# Binding an antibody Fv to a DUF3168 protein

The surface this antibody Fv covers consists of strands, their neighbouring loops and one side of a helix. It belongs to a DUF3168 domain-containing protein from Actinomyces sp. Nothing here rests on a binding measurement: every structure and outcome is predicted.

Target sequence: MNAITQTRKLVQSRLREAELRAVDYEPDRLSTPQVVIGAGSPYLQQGETFSTDTLNLRLVCIAQNGPDYQVQRDIDEMIIKVTDVLAGIPQVQTYQVNAPMTLVAENFTAPAVEITTTITIERT

Starting design: VH: EVQLLESGPGLVKPSQTLSLTCTVSGGSVSIGGYLWSWIRQHPGKGLEWIGYISHSGRTHYNPSLKSRVAMSVDTSKNQFSLTLSSVTAADTAVYYCAREHSLEFGDNIWGQGTLVTVSS VL: DIQMTQSPSSLSASVGDRVTIACRASQSVFYSLNWYQQKPGKAPKLLIYAVSNLQSGVPSRFSGSGSGTDFTLTISSVRPEDFATYFCQQIRKRPFTFGQGTKVDIK

Predicted structure:
Amino acid sequence: MNAITQTRKLVQSRLREAELRAVDYEPDRLSTPQVVIGAGSPYLQQGETFSTDTLNLRLVCIAQNGPDYQVQRDIDEMIIKVTDVLAGIPQVQTYQVNAPMTLVAENFTAPAVEITTTITIERT
Amino acid sequence: EVQLLESGPGLVKPSQTLSLTCTVSGGSVSIGGYLWSWIRQHPGKGLEWIGYISHSGRTHYNPSLKSRVAMSVDTSKNQFSLTLSSVTAADTAVYYCAREHSLEFGDNIWGQGTLVTVSS
Amino acid sequence: DIQMTQSPSSLSASVGDRVTIACRASQSVFYSLNWYQQKPGKAPKLLIYAVSNLQSGVPSRFSGSGSGTDFTLTISSVRPEDFATYFCQQIRKRPFTFGQGTKVDIK
Repeated sequence: MNAITQTRKLVQSRLREAELRAVDYEPDRLSTPQVVIGAGSPYLQQGETFSTDTLNLRLVCIAQNGPDYQVQRDIDEMIIKVTDVLAGIPQVQTYQVNAPMTLVAENFTAPAVEITTTITIERT
Repeated sequence: EVQLLESGPGLVKPSQTLSLTCTVSGGSVSIGGYLWSWIRQHPGKGLEWIGYISHSGRTHYNPSLKSRVAMSVDTSKNQFSLTLSSVTAADTAVYYCAREHSLEFGDNIWGQGTLVTVSS
Repeated sequence: DIQMTQSPSSLSASVGDRVTIACRASQSVFYSLNWYQQKPGKAPKLLIYAVSNLQSGVPSRFSGSGSGTDFTLTISSVRPEDFATYFCQQIRKRPFTFGQGTKVDIK
């Protein structure tokens, strides 16, 4: 299993331990509430050392629909949980929480927030 | 680079069916995660969302048009299409096709539009 | 359906002016609000998605704000290429609905 796949699975496992429904992106299987693990842009960059690279991931936190106050509360709770998980992963360099936005799936729309993260990986 | 181009007749008689096709180049209608939309703009009025279709053929239509509208995807021709039955002069508009992505927020591409006039 | 009402319907501005366009929804759309620019004879072009996120290639003089029912598009210092019609759109609920548009003309 390559270093990118290992890192994505690590992030997914830690989010699941925090009781978040974390999944890899599958366009036909989106649901709410959910944390979707996607590729960042740029996805992979050369690291600071010869043997390391930088992996960028997008974590799209999709909230359940409801009244604005509940949606805002739920998004804020997801933000705290996800960022706490990322802060506990030593390979994570940084993360950023972007402004709320809308996800339009084929059968629903839902409020969402994107958290981008930069992770050091070692090549083997 | 992905581009969308509308095609179809510019003039349609009342009570007939309007048929439009959007041809996609530089991309594929069969890729999941995209919504393939039709929007129209009436002369002197605002924009009206008609509906969208996914790569799997799943559709959602504006309820105001649902009884008259149908959409389809033709993956072999890399096209998606709109039909609107029983047209009247009120259906005269510029018709746009568009592509939107469910997860890549801001990934939004429009065709140039095609004018359809409904007239005797 | 969620009605989207823009104000003003039109305005005149000189190059360098600050331009502000309001959009109001008939019920809350949370942050599910886009802004489009349309020049004569052209398709609408997405400027801002989810209230405040600038589309790639959109100049930083454009900004958006608001939440719920009240939203604003601002051009901090209008340029000749900004004279166009602007539309808001909600995507909270189908059918996705647009405002009637605001035409920005040169003074």

Numbering is sequential along each chain, with no antibody scheme applied. Each mutant is built on the incumbent, the best design so far.

## 1. Light Asn53Gln

Swap in light Asn53Gln and the Fv is predicted to bind much like the incumbent. In CDR-L2, the asparagine grazes target Ala99, Pro100 and Met101, while the longer glutamine grazes only Ala99. Such marginal contacts probably contribute little, and asparagine stays.

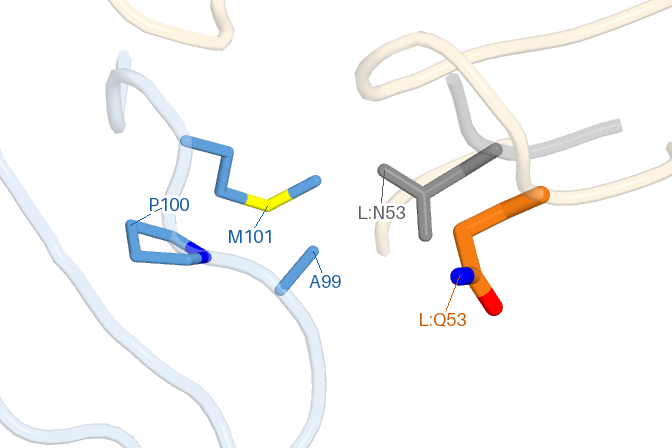
Light Asn53Gln, with the old side chain in gray, the new in orange, and target Ala99, Pro100 and Met101 in blue. Only one of the repeated predictions is pictured each time, with dashes for its possible hydrogen bonds; the description keeps to bonds found in a majority of the models.

## 2. Heavy Gly32Thr and light Arg94Asn

Against the incumbent, heavy Gly32Thr with light Arg94Asn keeps predicted affinity near baseline. The CDR-H1 glycine skims target Pro27, whereas threonine rests against target Asp28. In CDR-L3, asparagine gives up the arginine's faint contacts with target Glu106, Asn107 and Phe108.

Elsewhere, light Phe30 gains packing with target Gln72, and light Arg92 loses its backbone hydrogen bond to target Thr109. These changes may cancel. Neither replacement is kept.

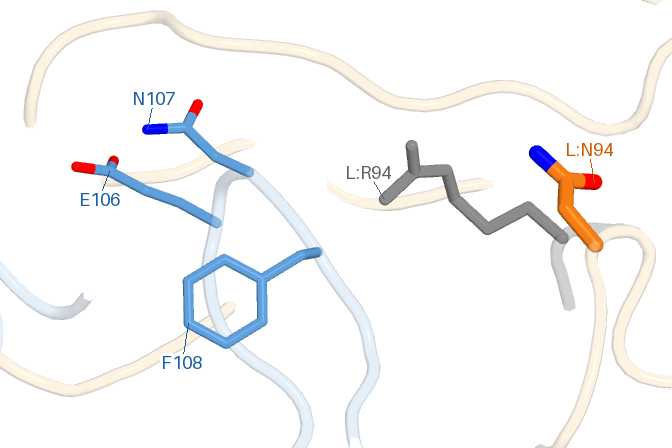
Light Arg94Asn beside target Glu106, Asn107 and Phe108.

## 3. Heavy His60Asn and light Tyr31Val

For heavy His60Asn with light Tyr31Val, the computed verdict is stabilizing for binding. The CDR-H2 asparagine hydrogen-bonds to the backbone of target Glu106, as histidine does. In CDR-L1, tyrosine lies against target Pro100, while valine only brushes Pro100 and Met101.

The contacts do not explain the gain, and neither replacement can be credited alone. Both enter the incumbent.

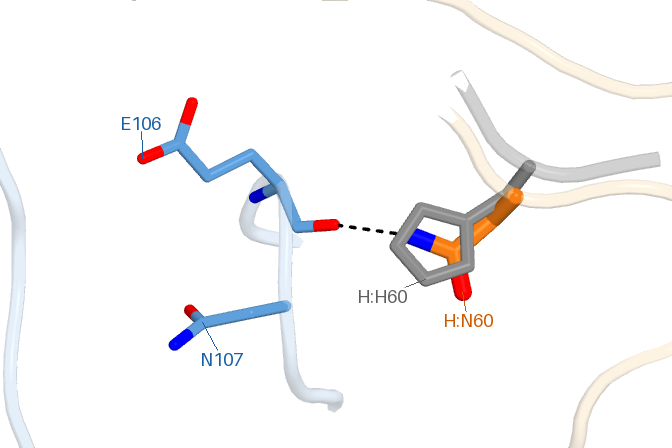
Heavy His60Asn beside target Glu106 and Asn107.

## 4. Heavy Leu35Pro

Introduce heavy Leu35Pro and the Fv ends up a far weaker binder in the prediction. This CDR-H1 leucine covers target Val104, Ala105 and Glu106. The mutant cannot be placed reliably on the target, so its contacts are unknown. Proline plausibly removes hydrophobic packing and distorts the backbone. Leucine stays.

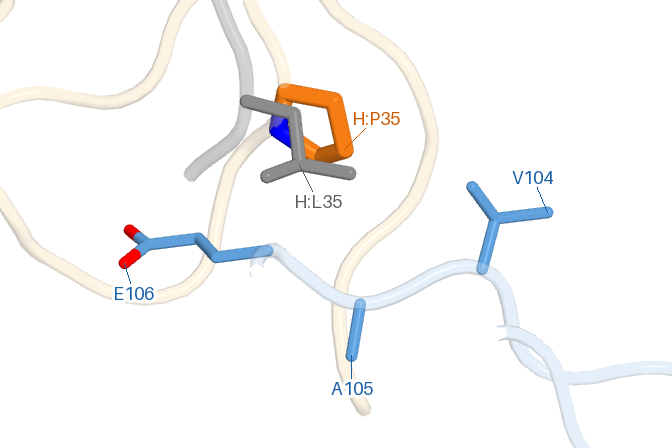
Heavy Leu35Pro with target Val104, Ala105 and Glu106.

## 5. Heavy Glu100Thr

Relative to the incumbent, heavy Glu100Thr raises predicted affinity. Neither side chain at this CDR-H3 position makes lasting contact with the target, so the effect is probably indirect, perhaps through loop shape.

Light Val31 now packs against target Pro100 and light Arg94 hydrogen-bonds to the backbone of target Asn107, although heavy Phe105 loses its packing with target Val60. Threonine is carried forward.

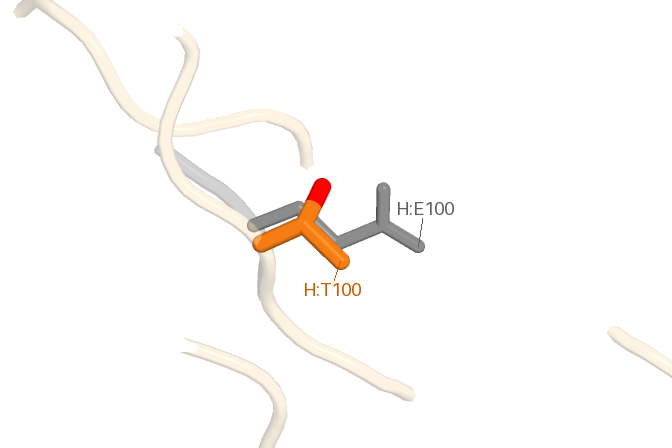
Heavy Glu100Thr, with no target residue near enough to draw.

## 6. Light Ser32Gly

The replacement is light Ser32Gly, and it is predicted to stabilize binding. The CDR-L1 serine packs against target Thr102 and hydrogen-bonds to it. Glycine bonds to the same threonine through its backbone, while light Tyr49, in the framework, gains packing with target Met101. Removing the side chain may let the light chain settle more closely. Glycine joins the incumbent.

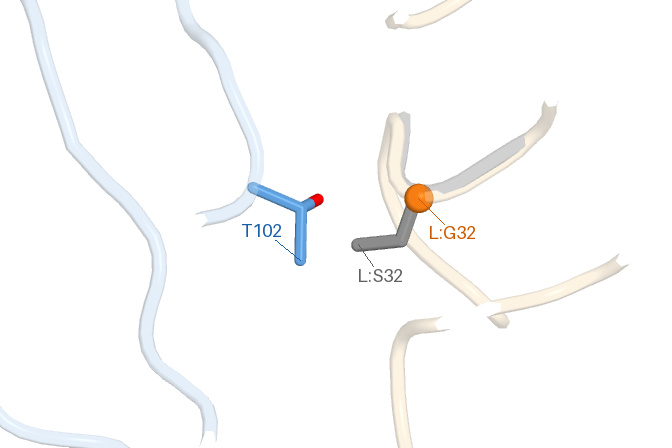
Light Ser32Gly beside target Thr102.

## 7. Heavy Glu104Arg

Put in heavy Glu104Arg and modelled binding stays about the same. The CDR-H3 glutamate forms a hydrogen bond with target Tyr25 and a salt bridge with target Arg58. Arginine merely grazes target Glu26 and Arg58, while heavy Arg58 picks up packing with target Arg29.

Since even a charge reversal is tolerated, the salt bridge seems dispensable, or its loss is offset. The incumbent keeps glutamate.

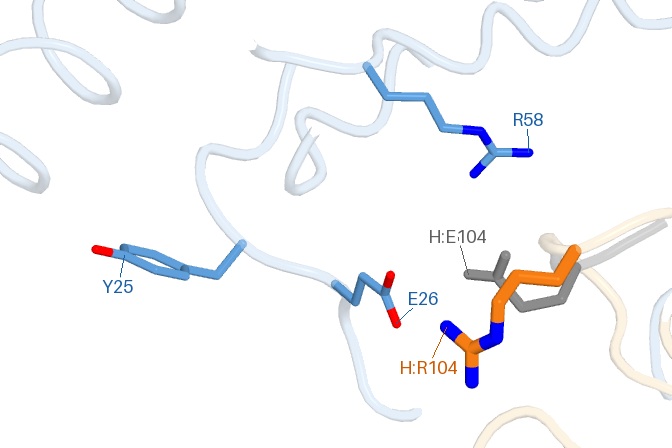
Heavy Glu104Arg with target Tyr25, Glu26 and Arg58.

## 8. Heavy Leu103Pro and light Asn53Lys

With the incumbent as baseline, heavy Leu103Pro plus light Asn53Lys sharply lowers predicted affinity. The CDR-H3 leucine nestles among target Tyr25, Pro27, Leu30 and Val60, and its backbone hydrogen-bonds to target Arg58. Proline instead meets target Leu30, Leu103 and Ala105, with a backbone bond to target Val104.

Light Asn53 by now packs against target Met101, whereas lysine only skims target Ala99. Heavy Phe105 and light Tyr49 also lose their packing with that methionine. This mutant alone cannot apportion the damage, and both replacements are dropped.

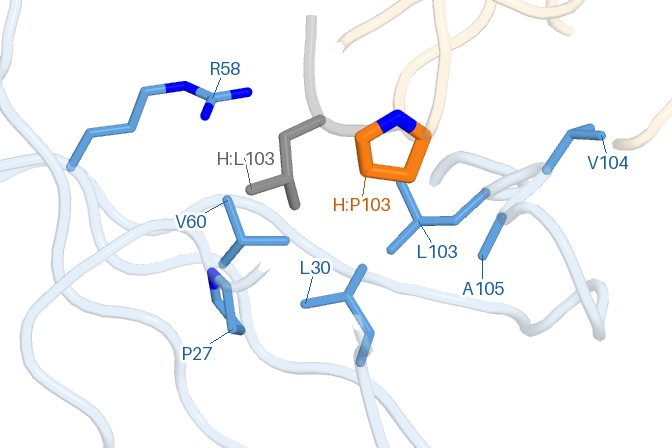
Heavy Leu103Pro among target Pro27, Leu30, Arg58, Val60, Leu103, Val104 and Ala105.

## 9. Heavy Leu103Pro

For heavy Leu103Pro alone, the computed verdict is strongly destabilizing for binding. Proline touches target Glu26 and Leu103, abandoning the leucine's hydrophobic cluster and its bond to target Arg58. Heavy Asn60 also loses its bond to target Glu106.

Proline therefore suffices for a large loss without the light-chain lysine. Its short ring probably cannot fill the leucine's space, and it restricts the loop's backbone. Leucine stays.

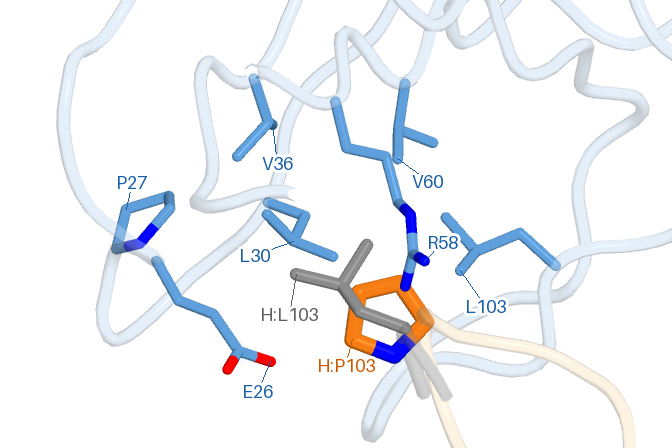
Heavy Leu103Pro with target Glu26, Pro27, Leu30, Arg58, Val60 and Leu103.

## 10. Light Arg94Tyr

Swap in light Arg94Tyr and the Fv is expected to bind more weakly. The incumbent's arginine hydrogen-bonds to the backbone of target Glu106 and Asn107. Tyrosine bonds to the backbone of target Ala105 and lies against target Asn107, Phe108 and Thr109.

Other hydrogen bonds appear, but heavy Leu35 and Asn60 lose contacts with target Glu106, and heavy Tyr52 loses its bond to target Ala105. Asparagine is tolerated here in the earlier double mutant, so the trouble may be the ring's bulk more than the missing arginine. The incumbent stands.

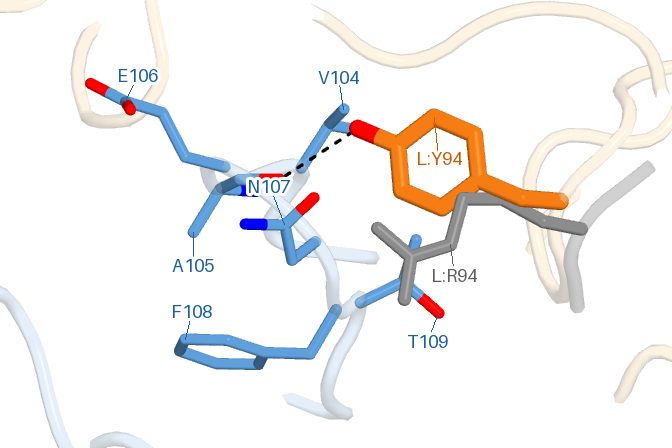
Light Arg94Tyr along target Val104 through Thr109.

## 11. Heavy Leu103Met

Compared with the incumbent, heavy Leu103Met leaves predicted affinity about level. Methionine preserves the packing with target Tyr25, Leu30 and Val60 and the backbone bond to target Arg58, while exchanging target Pro27 for Val36. A flexible hydrophobic chain apparently does the leucine's job where proline cannot. With no clear gain, leucine remains.

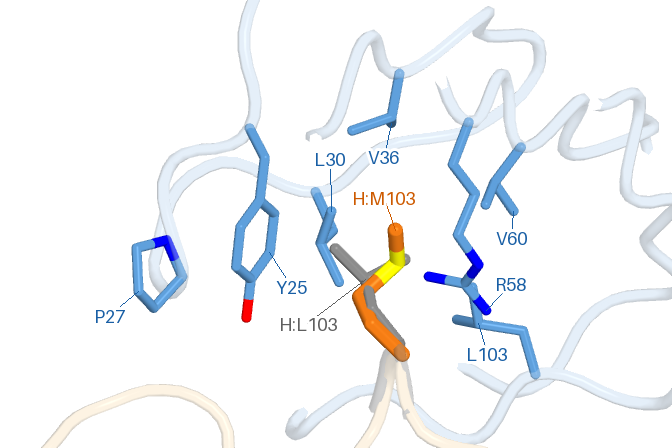
Heavy Leu103Met among target Tyr25, Pro27, Leu30, Val36, Arg58 and Val60.

## 12. Heavy Ser54Arg

The replacement is heavy Ser54Arg, and it is predicted to destabilize binding severely. The small CDR-H2 serine sits against target Glu106 and hydrogen-bonds to it. Arginine, despite its complementary charge, bonds instead to the backbone of target Val104 and Ala105.

Heavy Leu35 and Tyr52 both lose their packing with target Glu106, and CDR-H3 contacts rearrange. Arginine is probably too large for this spot, and serine is retained.

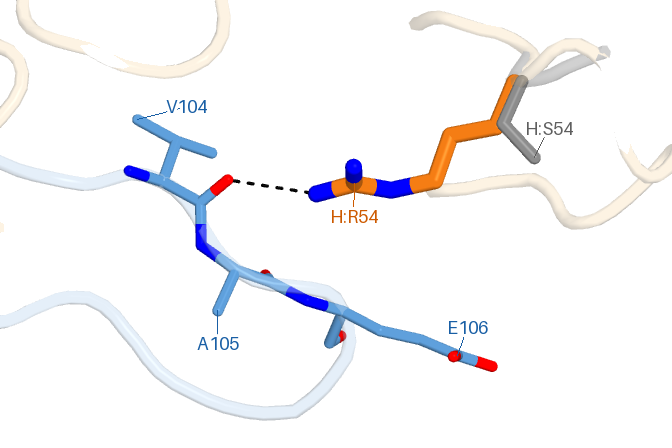
Heavy Ser54Arg with target Val104, Ala105 and Glu106, the old binder overlaid on the new pose.

## 13. Heavy Glu104Pro

Introduce heavy Glu104Pro and modelled binding becomes far weaker. Proline rests on target Met101, forfeiting the glutamate's bonds to target Tyr25 and Arg58. Its neighbours lose packing too: heavy Leu103 with target Leu30, and heavy Phe105 with target Met101 and Leu103.

Arginine gives up the same polar bonds at no clear cost, so distortion of CDR-H3 is the likelier cause. Glutamate stays.

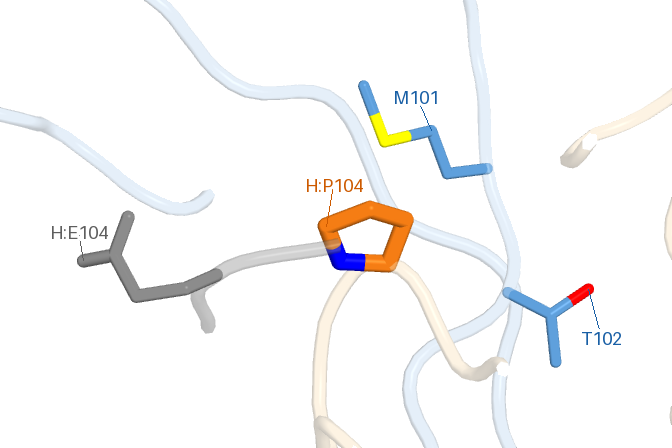
Heavy Glu104Pro with target Met101 and Thr102, the old binder overlaid on the new pose.

## 14. Heavy Ser56Tyr

Against the incumbent, heavy Ser56Tyr holds predicted affinity near baseline. The CDR-H2 serine scarcely reaches target Glu106, while tyrosine packs against target Asp28 and hydrogen-bonds to it. The cost of displacing water from the aspartate may offset the new bond. The replacement is not kept.

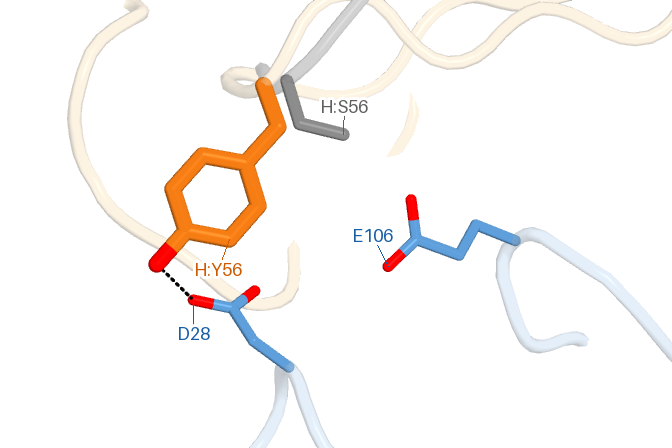
Heavy Ser56Tyr with target Asp28 and Glu106.

## The final design and what the target wants

The best design is mutant 6, which carries heavy His60Asn and Glu100Thr with light Tyr31Val and Ser32Gly. It is predicted to bind far better than the start, through a confidently modelled interface.

Final sequence: VH: EVQLLESGPGLVKPSQTLSLTCTVSGGSVSIGGYLWSWIRQHPGKGLEWIGYISHSGRTNYNPSLKSRVAMSVDTSKNQFSLTLSSVTAADTAVYYCARTHSLEFGDNIWGQGTLVTVSS VL: DIQMTQSPSSLSASVGDRVTIACRASQSVFVGLNWYQQKPGKAPKLLIYAVSNLQSGVPSRFSGSGSGTDFTLTISSVRPEDFATYFCQQIRKRPFTFGQGTKVDIK

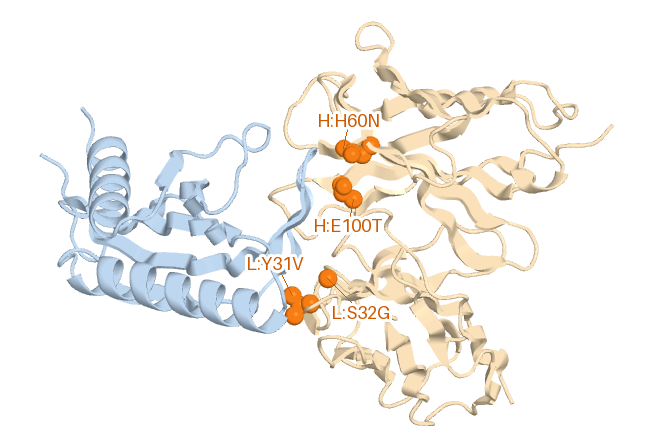
The final complex, with the target in pale blue, the binder in pale orange and side chains that differ from the start as orange spheres.

The predictions favor a sizeable hydrophobic side chain, leucine or methionine, at heavy 103, facing target Tyr25, Leu30 and Val60. Around target Glu106, they favor leucine at heavy 35 and a small hydrogen-bonding serine at heavy 54, with arginine preferred over tyrosine at light 94. They also favor glycine at light 32, threonine at heavy 100 and, as a pair, heavy Asn60 and light Val31.

Other modelled contacts remain untested by replacement. Heavy Tyr52 and Arg58 hold target Glu106, heavy Phe105 covers target Met101 and Leu103, light Phe30 lies on the helix, and light Ile91 and Phe96 meet target Val104.

The predictions argue against proline at heavy 35, 103 or 104, and against bulky replacements that disturb the contacts around target Glu106, even when their charge looks complementary.